Replacing side chains in a minibinder against GreA

The site on transcription elongation factor GreA from Verrucomicrobiota posed a problem of mixed chemistry. Nonpolar side chains on its helices, strands and loops lay among acidic and basic ones, so a binder had to cover oily surface without stranding charges away from water.

The target sequence, possibly a single domain, was: MDKQALRQAILFALENELTLIAEAANTARDEATNEESRAEDRFDMRSQSAAYLAAGQAKLAGELQAAIAAYRSMPLRAFDVGEPVAIGALVTLETKGKRTLYFFGPQHGGIEVKVGEVPVTVVTGASPLGRQLLGRRIGDSVNLPGRSGTAVPHQVITVA

The starting binder, a helical protein of 94 residues, was: SRWMEKLFEAMEEEKESNPEAWEKLFRVALFLSEDQFERAIGIIEIFKILRKKIRSKEEAEELLRRLKELARGSGLPKAIEEVLELLIEEEERR

Predicted complex (target, then binder):
Amino acid sequence: MDKQALRQAILFALENELTLIAEAANTARDEATNEESRAEDRFDMRSQSAAYLAAGQAKLAGELQAAIAAYRSMPLRAFDVGEPVAIGALVTLETKGKRTLYFFGPQHGGIEVKVGEVPVTVVTGASPLGRQLLGRRIGDSVNLPGRSGTAVPHQVITVA
Amino acid sequence: SRWMEKLFEAMEEEKESNPEAWEKLFRVALFLSEDQFERAIGIIEIFKILRKKIRSKEEAEELLRRLKELARGSGLPKAIEEVLELLIEEEERR
């Protein structure tokens, strides 16, 4: 997989999210000042929406801008066989014969992108999966909670 | 971490009644930071408060549109919007 293409796909997604933050904030502001903002039912919905956006908007924008900067400056490299998962690693996990591809990114986990037709999900060390993946090697297992909360083992198949 | 407790509290009912939505949230939560997860759970709690007031399909569609705007304004992955879609679809069947 071409890591340069992967980085560009991630950057494109992050830049689109930054644009959408402004759109969502403007919509909430318009609805909060609109005469439709009345009565318990409608007022409650608008009040909670506006409060949520106002409380976190600047922090979210800053986090997103920091993530963009981090991906632009991140060194792209290949990982050798036996090298542990770290930032920049492309990791394949397998459970029950199904393989899923992850990219260990510096920030902003949960992004899903495609390079060609191959889906890749970003994971970071700040997430449950990422905390378990960091430092693992080919052949190691990580345990993810299943539907019941019971651990389901996943094998590390590749680290590239 | 308290991720599993918060997920179980927020979506306990959906584990049985809307397993597709529950599973999708559970899977995306594995990739979320604490801040992202808190925001996602908060939006779902807003949905649960407001769904009690839905009386028509038109109101359900408007709630969905506004919750998607909240998710985008909260810097959450698109998968959260998909969870919200599944939650609203189930509510429309009731």

All structures and binding effects here were computed, and experiments might show something different. Each design was made from the best one so far, the baseline, and compared with it.

Design 1. F31K and S33A were made together. Binder Phe31 had rested on the target's Tyr102, Thr121, Val123 and Leu129, while Ser33 had grazed target Ala126. Predicted affinity was much lower, and no reliable binding arrangement emerged. Putting a charge on a largely nonpolar patch was the likely cost, though neither replacement was tested alone.

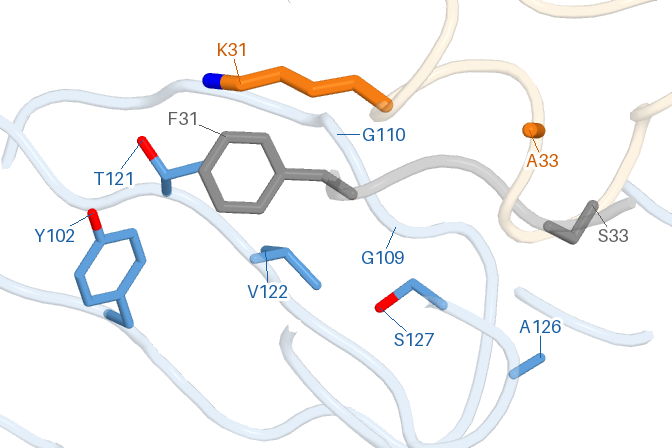
F31K and S33A overlaid on the baseline pose near target Tyr102, Thr121 and Ala126, with old side chains gray, new ones orange and target residues blue. Throughout, dashed lines are the polar contacts of just the one model drawn; the text goes by what most predictions agree on, which may be fewer bonds.

Design 2. D35K reversed the charge of binder Asp35, which had formed a salt bridge with target Lys59 while lying near target Glu63. The design came out behind in the prediction, with its placement uncertain. Losing the attraction to Lys59 probably outweighed any relief near Glu63.

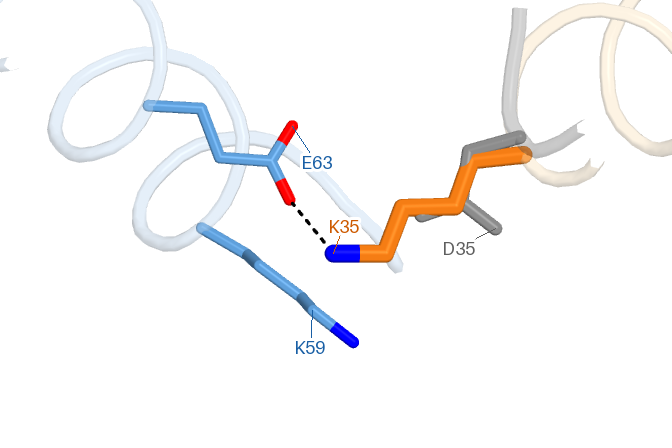
D35K with target Lys59 and Glu63.

Design 3. E62D shortened a binder residue with no lasting target contact, and L70F enlarged one that had lain against the target's Ser49, Tyr52 and Leu53. Predicted affinity was far lower, and the model could not place the binder confidently. A rigid ring may have crowded that target helix, although Asp62 could have contributed.

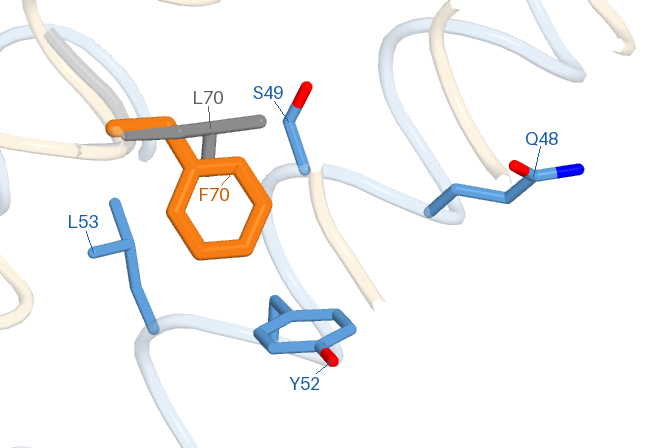
L70F overlaid on the baseline pose beside target Ser49, Tyr52 and Leu53.

Design 4. S33L was paired with D35K, altering the binder's light touch on target Ala126 and its salt bridge to target Lys59. The pair came out far behind in the prediction, without a dependable pose. Since D35K alone had cost less, leucine probably added a penalty, perhaps through its bulk.

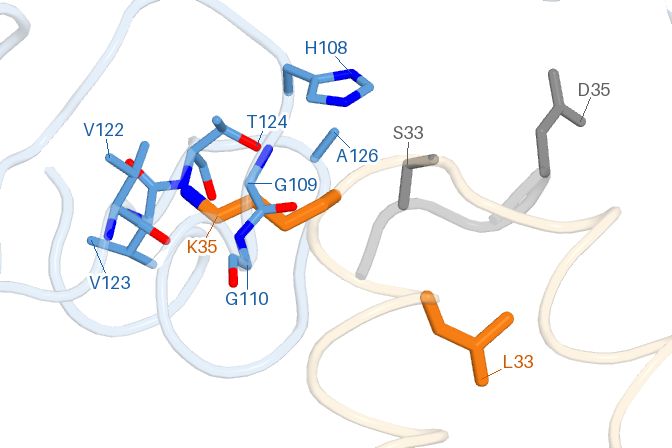
D35K and S33L overlaid on the baseline pose near target His108, Gly109, Val123 and Ala126.

Design 5. F8I changed a binder residue with no steady hold on the target, and G73H added a side chain where glycine had skimmed the target's Ile21, Ala24, Leu53 and Leu60. Predicted affinity was lower and the pose was uncertain. Histidine may have lacked room, but an effect of Ile8 on the binder's fold could not be excluded.

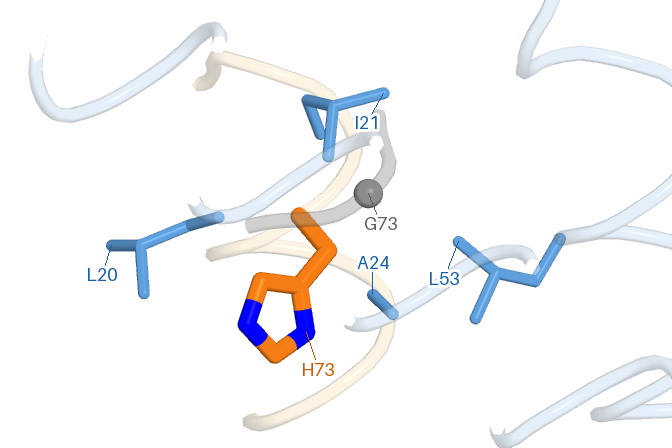
G73H with target Leu20, Ile21, Ala24 and Leu53.

Design 6. L32F put an aromatic ring in a binder loop, where leucine had brushed the target's Ala126, Ser127 and Pro128. It came out behind in the prediction. No trustworthy pose was available to explain this, though the ring may have fitted the loop less well than leucine.

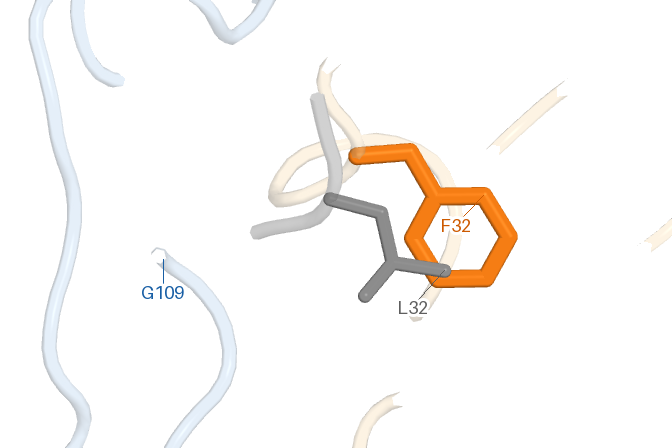
L32F with target Gly109.

Design 7. E69I replaced a glutamate in the binder's fourth helix that had only just reached target Ala24. Predicted affinity was much higher, and this design became the baseline. Ile69 packed against Ala24, probably suiting its methyl group better than a carboxylate had. Farther away, binder Lys53 gained a backbone hydrogen bond to target Arg42, binder Ile54 met target Phe43, and binder Arg55 approached Arg42. Binder Leu30, Ile46 and Leu63 each lost some packing, so the gain may have reflected a wider resettling.

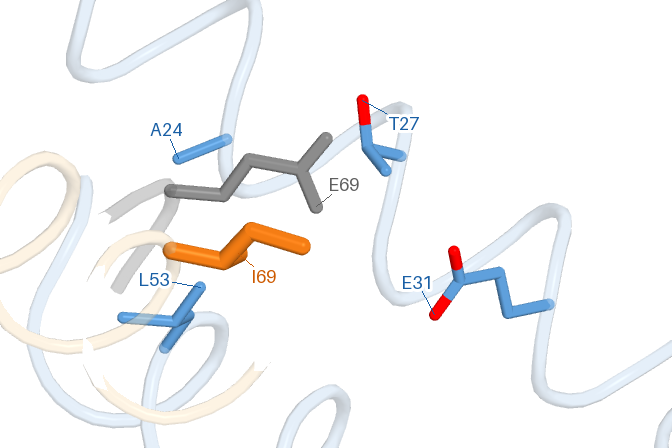
E69I with target Ala24, Thr27, Glu31 and Leu53.

Design 8. G73V added a branched side chain at the binder glycine that had lightly touched the target's Ile21, Ala24, Leu53 and Leu60. The prediction put it far behind. Val73 packed on target Leu20, Ile21, Ala24 and Leu53, but binder Lys53 and Ile54 lost their hold on target Arg42 and Phe43. As with histidine, added bulk may have wedged the helices apart, so more local contact did not mean a better overall fit.

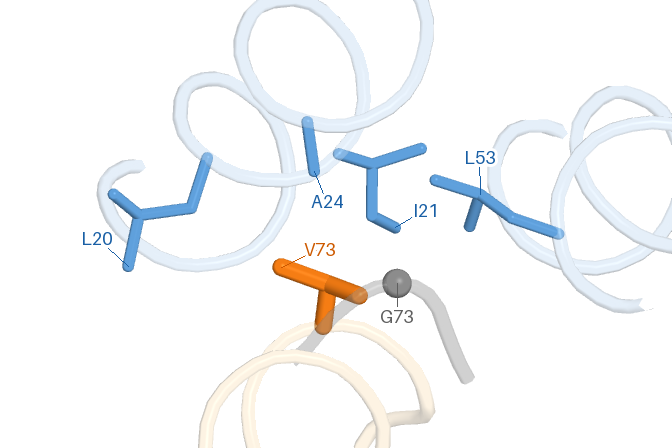
G73V with target Leu20, Ile21, Ala24 and Leu53.

Design 9. I46V trimmed one carbon from binder Ile46, which in this baseline had only grazed target Met45. Predicted affinity was lower. Val46 brushed target Gln48 instead, and the binder again lost its hydrogen bond to target Arg42 and its packing on Phe43. The longer side chain may have helped seat this end of the interface.

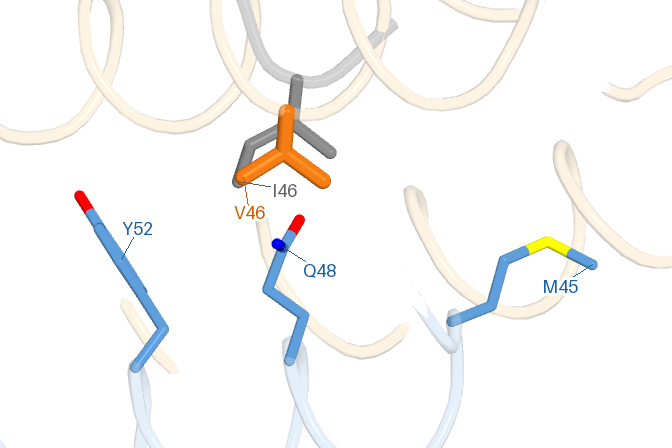
I46V with target Met45, Gln48 and Tyr52.

Design 10. L32G removed the binder side chain that had skimmed target Ala126, Ser127 and Pro128. This design came out far behind in the prediction. The backbone of Gly32 formed a hydrogen bond to target Ser127, while binder Leu30 lost its own bond to that residue and binder Pro77 left target Gly110. With both phenylalanine and glycine disfavored, leucine's size and shape seemed to support the loop.

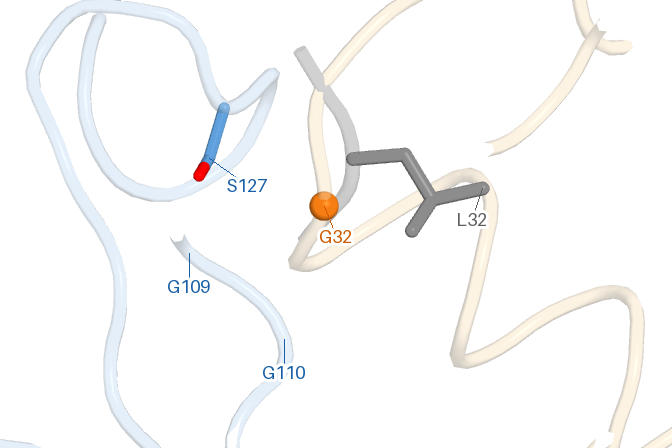
L32G with target Gly109, Gly110 and Ser127.

Design 11. R55Q neutralized binder Arg55, which had leaned on target Arg42 despite their shared positive charge. Predicted affinity was essentially unchanged, and the baseline stood. Gln55 still packed on Arg42, suggesting that the repulsion had cost little, perhaps because water screened it.

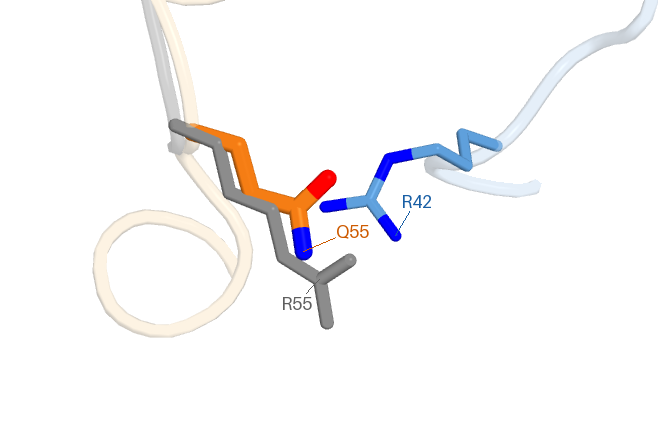
R55Q with target Arg42.

Design 12. S74A removed the hydroxyl from binder Ser74, which had made glancing contact with the target's Tyr52, Leu53 and Leu60. It came out level in the prediction and was not kept. Ala74 touched the same residues just as lightly, so the hydroxyl appeared to matter little.

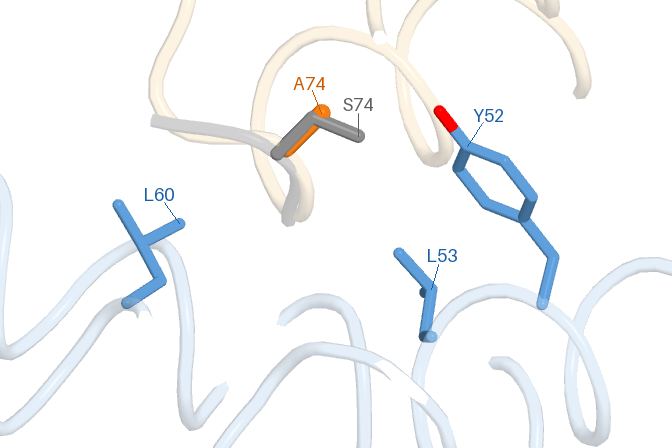
S74A with target Tyr52, Leu53 and Leu60.

Design 13. F26K and R55K introduced two lysines, where binder Phe26 had covered target Pro145 and Arg55 had lain against target Arg42. Predicted affinity was lower. Lys26 formed a hydrogen bond to the backbone of target Gly146, and Lys55 made no lasting contact. Binder Glu23 lost a salt bridge to target Arg147, and binder Gln36 lost its bond to the target's Gly109 backbone. Giving up the ring against proline was the likelier cause, since position 55 had tolerated glutamine, but the effects were not separated.

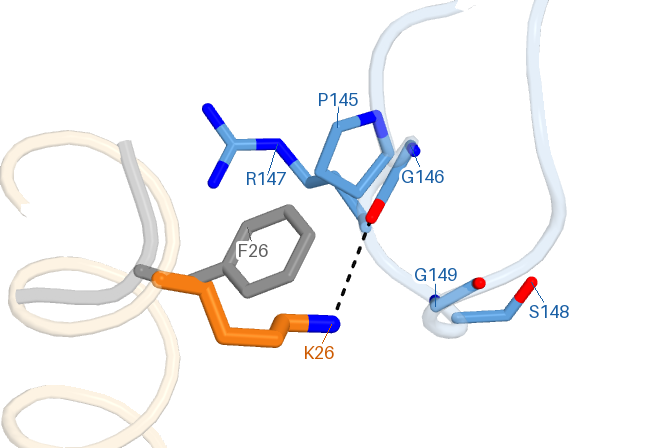
F26K with target Pro145, Gly146 and Arg147.

Design 14. R55M placed a nonpolar chain where binder Arg55 had met target Arg42. The prediction showed no clear difference, and arginine stayed. Met55 barely reached Arg42, suggesting that neither charge nor packing counted for much at this position.

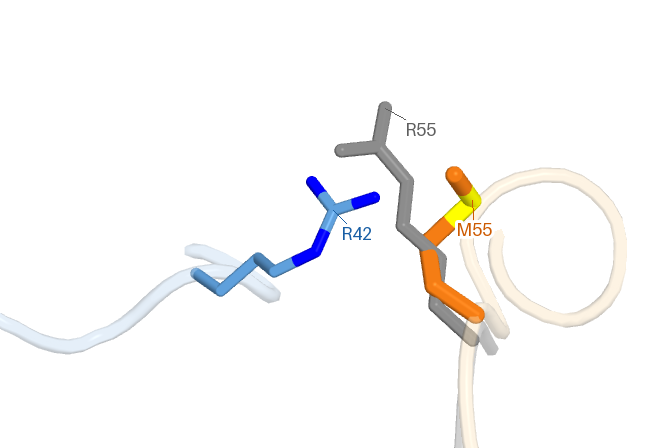
R55M with target Arg42.

Design 15. L50N put a polar amide in place of binder Leu50, which had packed on the target's Phe43 and Met45. It came out ahead in the prediction and joined E69I in the baseline. Asn50 kept both contacts, and binder Ile46 now packed on Met45, which binder Leu70 released. Binder Leu30 and Phe37 gained packing on target Pro145 and Pro128, respectively. These shifts did not clearly explain the gain, although an amide could suit the exposed backbone of a target loop.

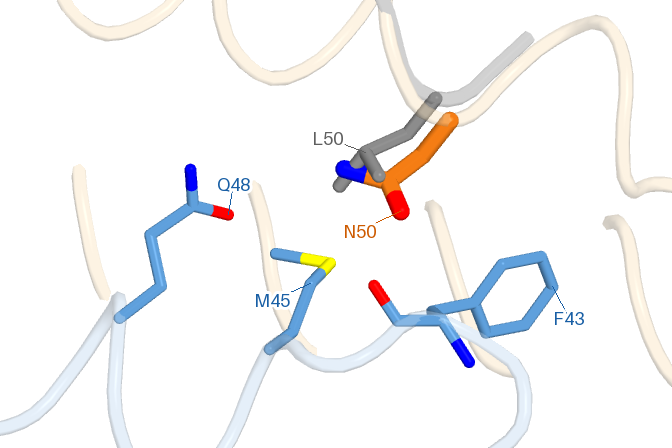
L50N with target Phe43, Met45 and Gln48.

Design 16. L30A and F31I shrank two neighboring binder residues. Leu30 had packed on target Pro145 and made backbone hydrogen bonds to target Ser127 and Leu129, while Phe31 had spanned target Tyr102, Gly110, Thr121, Val123 and Leu129. Predicted affinity was higher, and both replacements were kept. Ala30 retained only the bond to Leu129, and Ile31 packed only on Val123. Elsewhere, binder Ile49 reached target Asp44, and binder Lys78 gained a backbone hydrogen bond to target Glu112. Smaller nonpolar side chains may have let the binder settle better, but neither replacement could be credited alone.

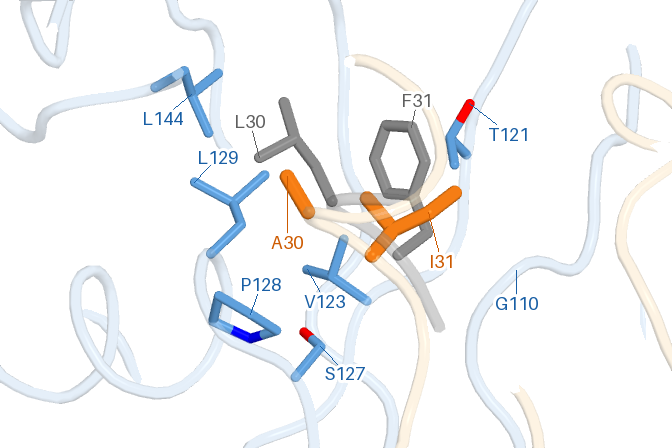
F31I and L30A with target Thr121, Val123, Ser127, Pro128 and Leu129.

The best design carried L30A, F31I, L50N and E69I. Its modelled interface was confident, and its predicted affinity was much higher than that of the starting binder.

Its sequence was: SRWMEKLFEAMEEEKESNPEAWEKLFRVAAILSEDQFERAIGIIEIFKINRKKIRSKEEAEELLRRLKILARGSGLPKAIEEVLELLIEEEERR

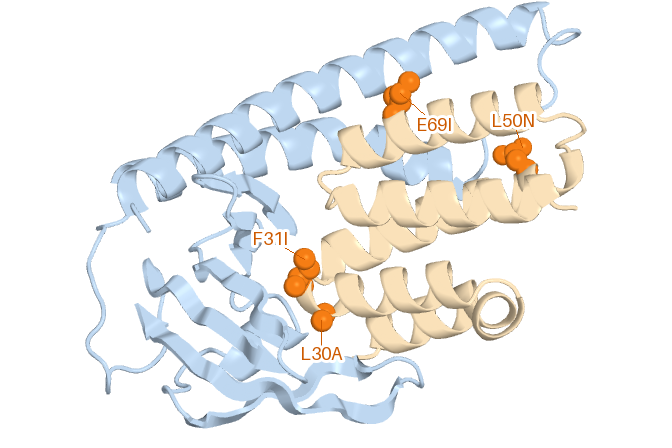
The final complex, with the target pale blue, the binder pale orange and side chains that differ from the start as orange spheres.

Against the target's helices, the predictions favored nonpolar isoleucine at binder position 69, covering Ala24 and Thr27, and glycine retained at 73. At the target loop from Arg42 to Met45, they favored binder Ile46 and Asn50, whose amide bonded to the target's Asp44 backbone in the final model, with binder Lys53 and Ile54 holding Arg42 and Phe43. Across the site, they favored small Ala30 paired with nonpolar Ile31 against target Leu129 and Val123, leucine at binder position 32, and probably the binder's Phe26 ring on target Pro145. Binder positions 55 and 74 tolerated the single replacements tried. The predictions argued against lysine at binder position 35, added bulk at 73 and shortening at 46, and, less certainly, against lysine at 26 or 31 and larger side chains at 33 or 70.